The target, sarcosine oxidase from an Alphaproteobacteria bacterium: MSLNPIDRRARSFLYRELMAAGASFAEINGQACAMRFGSDSLAELARARAMAICDLSPLRRTGYKGWATAEWLAAQGCRIEDAPNRVYGQDDGARIARLSRGEFVVLSDLAQSTTLPDRLDGAWSIASANGCFRVPRTDSSAWVVITGEHAASMFAKVCGVDLRPHTFVNHSIAQTSLARMNAIICRSDIGGTLAFDVVFDLASSVYLWGAFLDAMQEFGGKPVGLEAIRTLAGV

The starting binder, a nanobody of 116 residues: EVQLVESGGGLVQAGGSLGLSCSASGLIFSRNAMGWYRQAPGKQREFVARITTRGRTEYADTVKGRFTISRDNAKNTVYLQMNSLKPEDTAVYYCSSGYGYGPQYWGQGTLVTVSS

The site is made mostly of loops and short strands. It includes the target's acidic D91 and D92, a patch formed by R95, L110 and I190, the loop around G191, and the chain's end at G234 and V235. The nanobody's CDR3 loop starts out against the first three, while CDR2 reaches the chain's end. Residues are numbered sequentially along each chain, without an antibody numbering scheme. Every structure and effect described here comes from computation, and none has been measured.

Q: Does Y99K, in CDR3, make the binder less sticky toward the target?

A: Yes, it is predicted to be far less sticky. The binder's Y99 rests against the target's D91, D92 and G93, and with lysine the model finds no reliable placement for the nanobody. A positive charge might seem a natural partner for two aspartates, but it apparently cannot replace the broad ring.

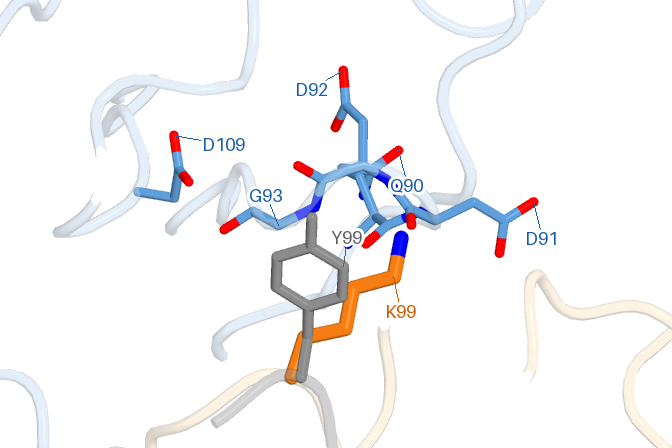
Y99K laid onto the earlier design's pose near the target's D91, D92 and G93, with the old side chain gray, the new one orange and target residues blue. Only one of the repeated predictions is pictured each time, with dashes for its possible hydrogen bonds; some don't hold up in repeat predictions, and the text doesn't count them.

Q: Does G100F, one step along CDR3, make this a weaker binder?

A: Yes, a much weaker one in the prediction. The binder's G100 forms a backbone-to-backbone hydrogen bond with the target's G191, and the mutant has no dependable pose. Such a close approach probably leaves little room for a side chain.

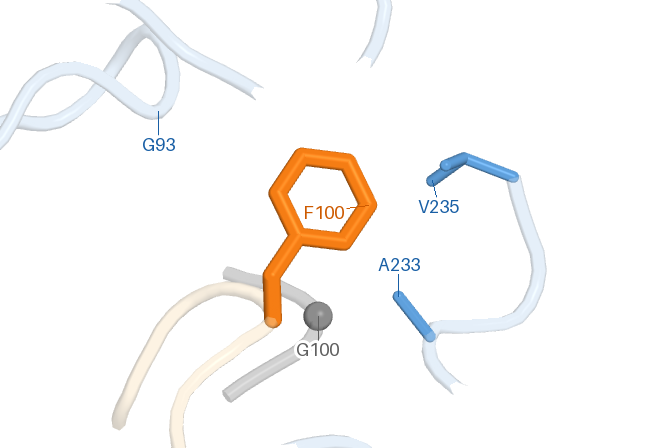
G100F with the target's G93, A233 and V235.

Q: True or false: the A33V mutant, changed in CDR1, would outperform the starting design.

A: True, it is predicted to bind far better. The binder's A33 has no steady partner, whereas valine reaches the target's G234, plausibly filling a gap with its extra methyl groups.

The pose shifts too, so the benefit may be spread out. The binder's V2 meets the target's D91, R31 hydrogen-bonds to the target's S113, and T53 gains a backbone bond to G234. The binder's G26, I28 and R50 lose their contacts with R79, D91 and G191, respectively. This mutant becomes the best design so far.

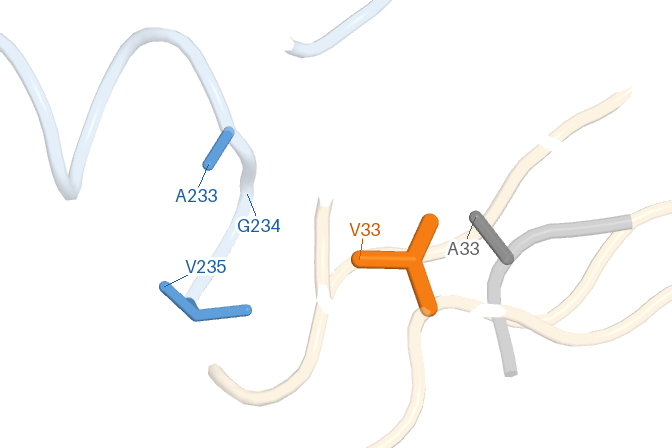
A33V with the target's A233, G234 and V235.

Q: Does adding G102D, in CDR3, enhance binding?

A: No, it reduces predicted binding. The binder's G102 only grazes the target's D189 and G191. Aspartate gains a hydrogen bond to the target's N170 but brings a negative charge close to D189, which may offset it. Elsewhere, the binder's R50 gains a bond to the G191 backbone and R31 loses its bond to S113. The substitution is set aside.

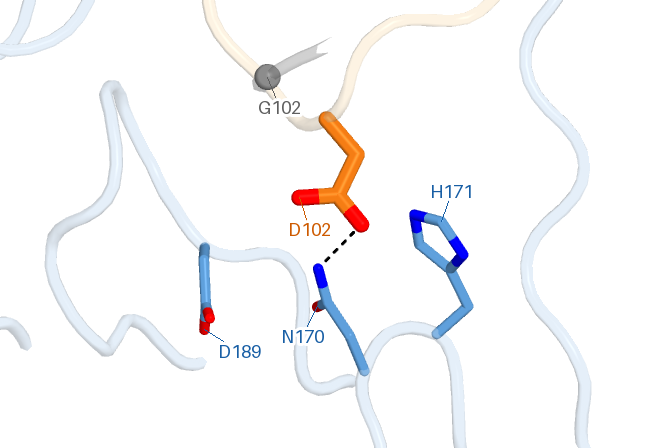
G102D with the target's N170, H171 and D189.

Q: With Y99G, does the binder become less sticky?

A: Yes, the model expects a large drop. In the best design so far, Y99 both lies against the target's D91 to G93 stretch and hydrogen-bonds to the D91 backbone. Glycine removes the side chain altogether and may loosen the loop, and no convincing complex emerges.

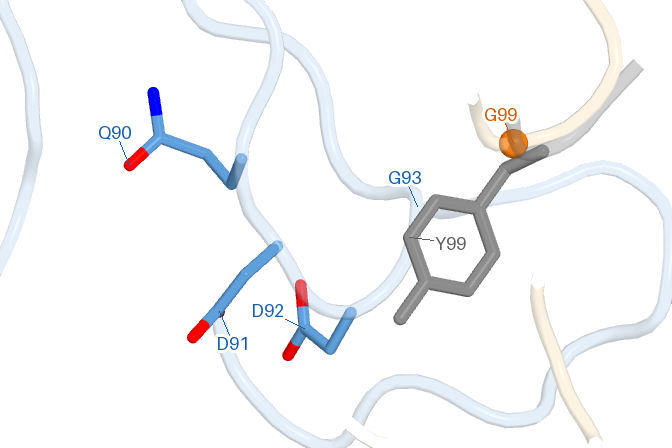
Y99G with the target's Q90, D91, D92 and G93.

Q: Does V33L/Y99W weaken the binder?

A: Yes, predicted binding is far weaker. Both substitutions enlarge a residue already touching the target, V33 at G234 and Y99 at D91 to G93, and the nanobody no longer docks reliably. Crowding is plausible, but either change could be responsible.

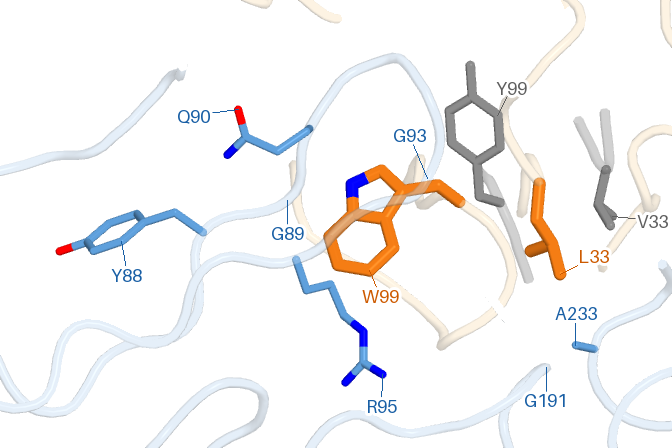
Y99W and V33L with target residues including Y88, G93, R95, G191 and A233.

Q: True or false: R54A, in CDR2, would outperform the best design so far.

A: False, it is predicted to fall far short. The binder's R54 forms a salt bridge with the target's E227 and a hydrogen bond to the backbone of V235. Alanine has neither the reach nor the charge for these, and the pose becomes uncertain.

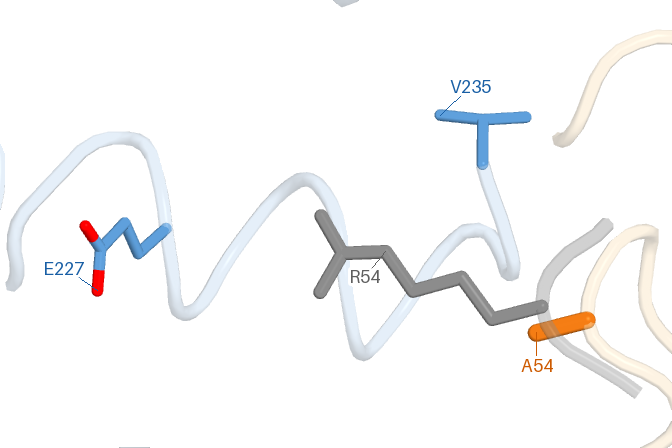
R54A with the target's E227 and V235.

Q: Does R31L/Y101R, spanning CDR1 and CDR3, enhance binding?

A: No, computed binding falls sharply. The binder's R31 hydrogen-bonds to the target's S113, which a leucine side chain cannot do. Its Y101 nestles among the target's R95, L110, S188 and I190 and hydrogen-bonds to R95, so arginine here could bring two positive charges together. The mutant has no trustworthy pose, and the two effects cannot be separated.

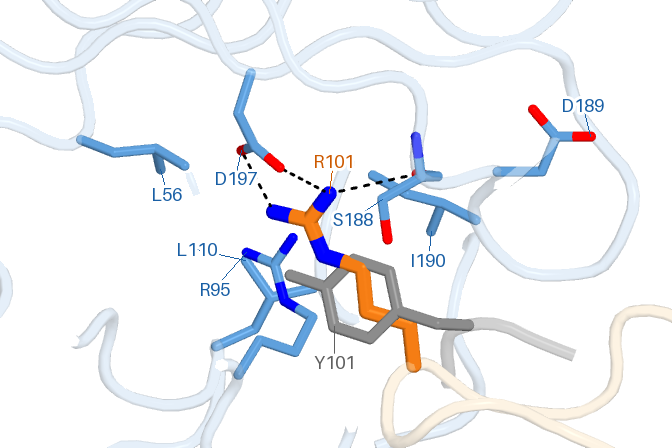
Y101R with target residues including R95, L110, S188 and I190.

Q: Is the Y101D mutant less sticky?

A: Yes, far less, according to the model, which cannot settle on a pose. Aspartate could in principle pair with the target's R95, but it is short and a poor neighbor for L110 and I190. Tyrosine probably suits this patch because it offers both a nonpolar face and a polar tip.

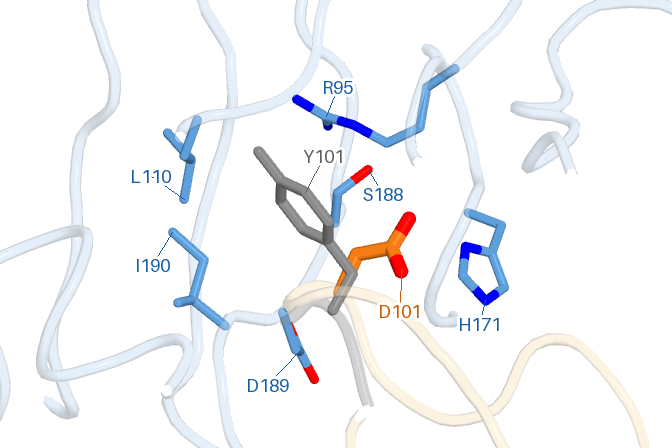
Y101D with target residues including R95, L110, S188 and I190.

Q: Does R54G make for a weaker binder?

A: Yes, a far weaker one is predicted. The arginine's links to the target's E227 and V235 disappear, glycine makes no steady contact, and the binder's R31 loses its bond to S113. Together with the alanine result, this suggests that the long, charged side chain matters in this design.

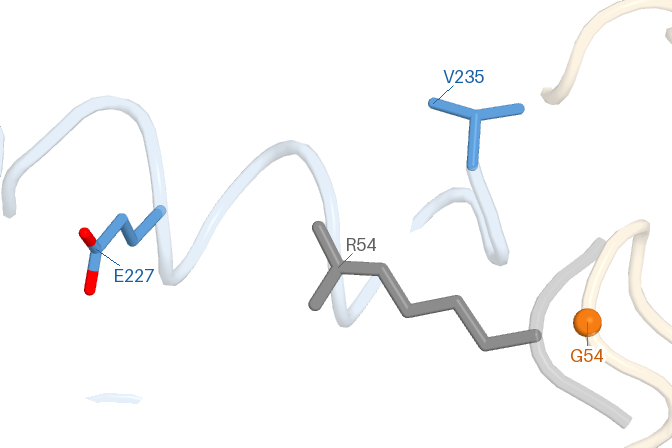
R54G with the target's E227 and V235.

Q: True or false: L27G/Y99V would beat the best design so far.

A: False, it is expected to do far worse. The binder's L27, in CDR1, only brushes the target's D91, while valine at 99 gives up the ring that covers D91 to G93. No reliable pose remains. Earlier results make position 99 the natural suspect, though L27G is not tested alone.

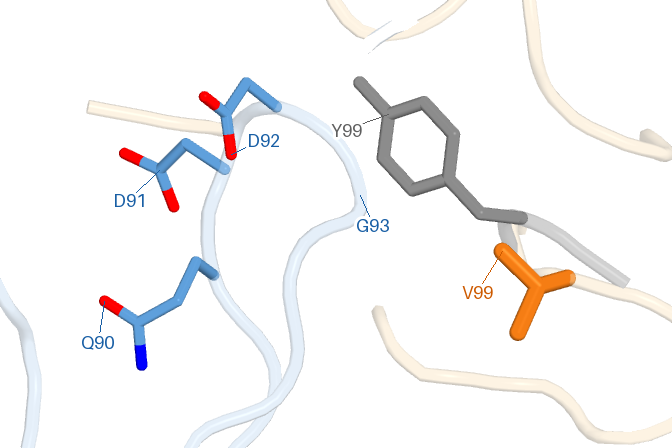
Y99V laid onto the earlier design's pose, with the target's Q90, D91, D92 and G93.

Q: Does G102D/Y105R, both in CDR3, enhance binding?

A: Yes, predicted binding improves. The binder's Y105 hydrogen-bonds to the target's D91, and arginine turns this into a salt bridge while also lying against R79, despite their like charges. The binder's D102 remains near the target's D189, but now bonds backbone to backbone with it, and also hydrogen-bonds to H171 and the G192 backbone.

Elsewhere, the binder's V2 gains a bond to D91 and R50 engages G191, while R31, Y99 and Q104 lose contacts with S113, D91 and Q90, respectively. Since G102D alone is unfavorable, Y105R makes the difference in this pairing, perhaps through the salt bridge. Whether it would help without D102 is unknown. Both substitutions join A33V in the best design so far.

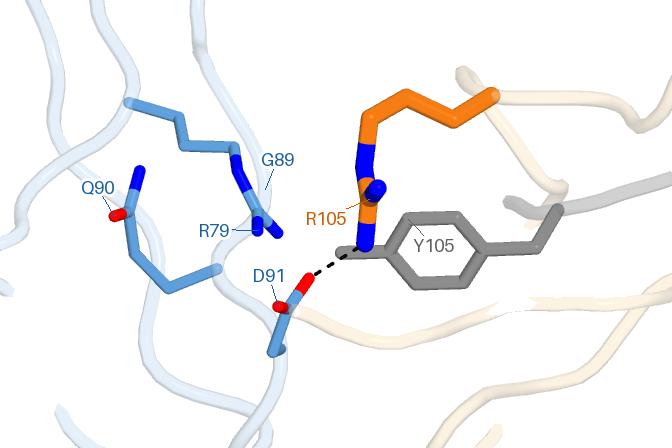
Y105R with the target's R79, G89, Q90 and D91.

Q: Does T52D/Y99R leave the binder less sticky?

A: Yes, much less sticky in the prediction. The binder's T52, in CDR2, touches the target's G234, while aspartate finds no steady partner. Y99 at this stage lies against D92, G93 and S113, whereas arginine only skims D91, G234 and V235. The pose shifts, moving the binder's Y101 onto A233 and G234 and breaking contacts made by V2, V33 and R50. Either substitution could drive this rearrangement.

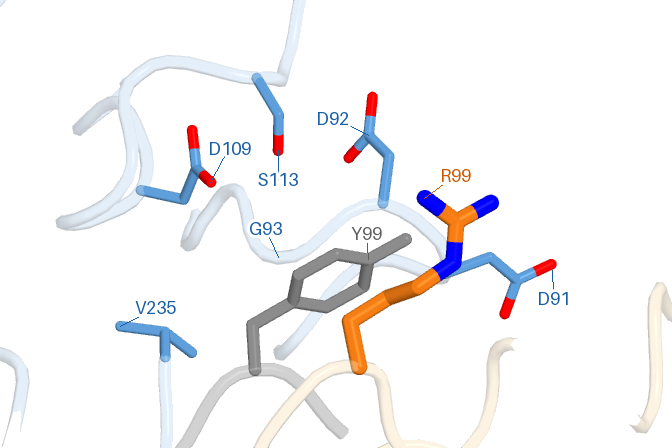
Y99R with target residues including D91, D92, G93, S113 and V235.

Q: Does G100V weaken the binder?

A: Yes, by a wide predicted margin. As with phenylalanine, the model cannot place the nanobody with any certainty. Even a modest side chain seems to interfere with the backbone bond to the target's G191, whether through bulk or by restricting the loop's shape.

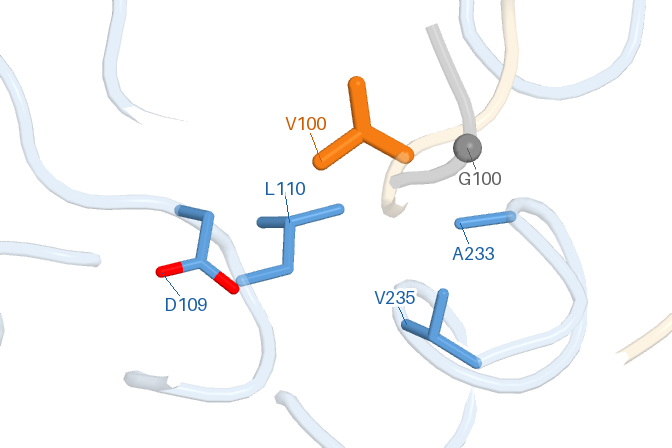
G100V laid onto the earlier design's pose, with the target's D109, L110, A233 and V235.

Q: True or false: Y99L would outperform the best design so far.

A: False, it is predicted to underperform, though less severely than the other mutants at this position. Leucine keeps the contacts with the target's D92 and G93 but loses S113, while the binder's Q104 gains a hydrogen bond to H171. It seems to supply only part of the surface that tyrosine offers, so Y99 stays.

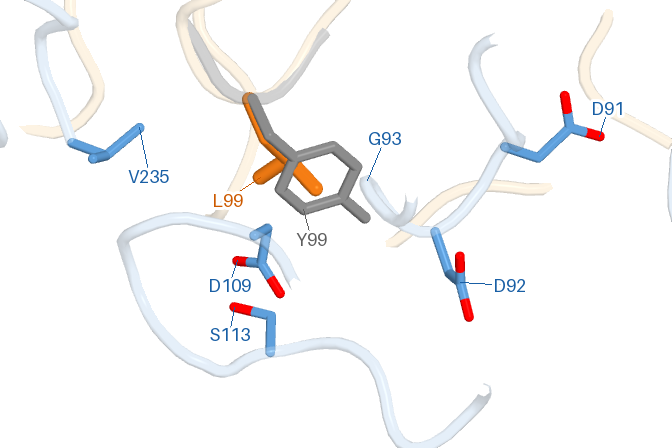
Y99L with target residues including D92, G93 and S113.

The best design overall is A33V/G102D/Y105R, with a confidently modelled interface and far better predicted binding than the start.

Its sequence: EVQLVESGGGLVQAGGSLGLSCSASGLIFSRNVMGWYRQAPGKQREFVARITTRGRTEYADTVKGRFTISRDNAKNTVYLQMNSLKPEDTAVYYCSSGYGYDPQRWGQGTLVTVSS

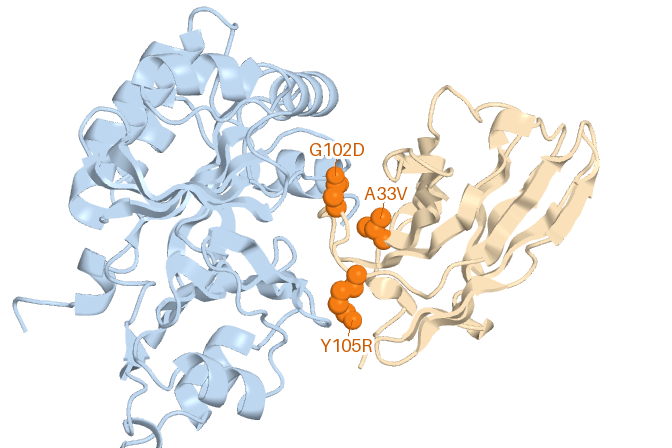
The final complex, with the target pale blue, the binder pale orange and the side chains that differ from the start as orange spheres.

So what does this target want from a binder? The predictions favor a CDR3 with tyrosine at 99 against the target's D92 and G93, glycine at 100 for the backbone bond to G191, and tyrosine at 101 among R95, L110 and I190. They also favor arginine at 105, facing the target's D91. Aspartate at 102 is supported only alongside that arginine.

At the target's chain end, the predictions favor a compact nonpolar valine at binder position 33, touching G234 beside the binder's T52 and T53. Arginine is worth keeping at 54, since removing it is costly in the A33V design, although it is not among the final model's steady contacts.

The changes to avoid, on these predictions, are adding bulk at 100, stripping the side chain from 54, and replacing either tyrosine at 99 or 101. Even a charge that looks complementary is a poor modelled substitute for those rings.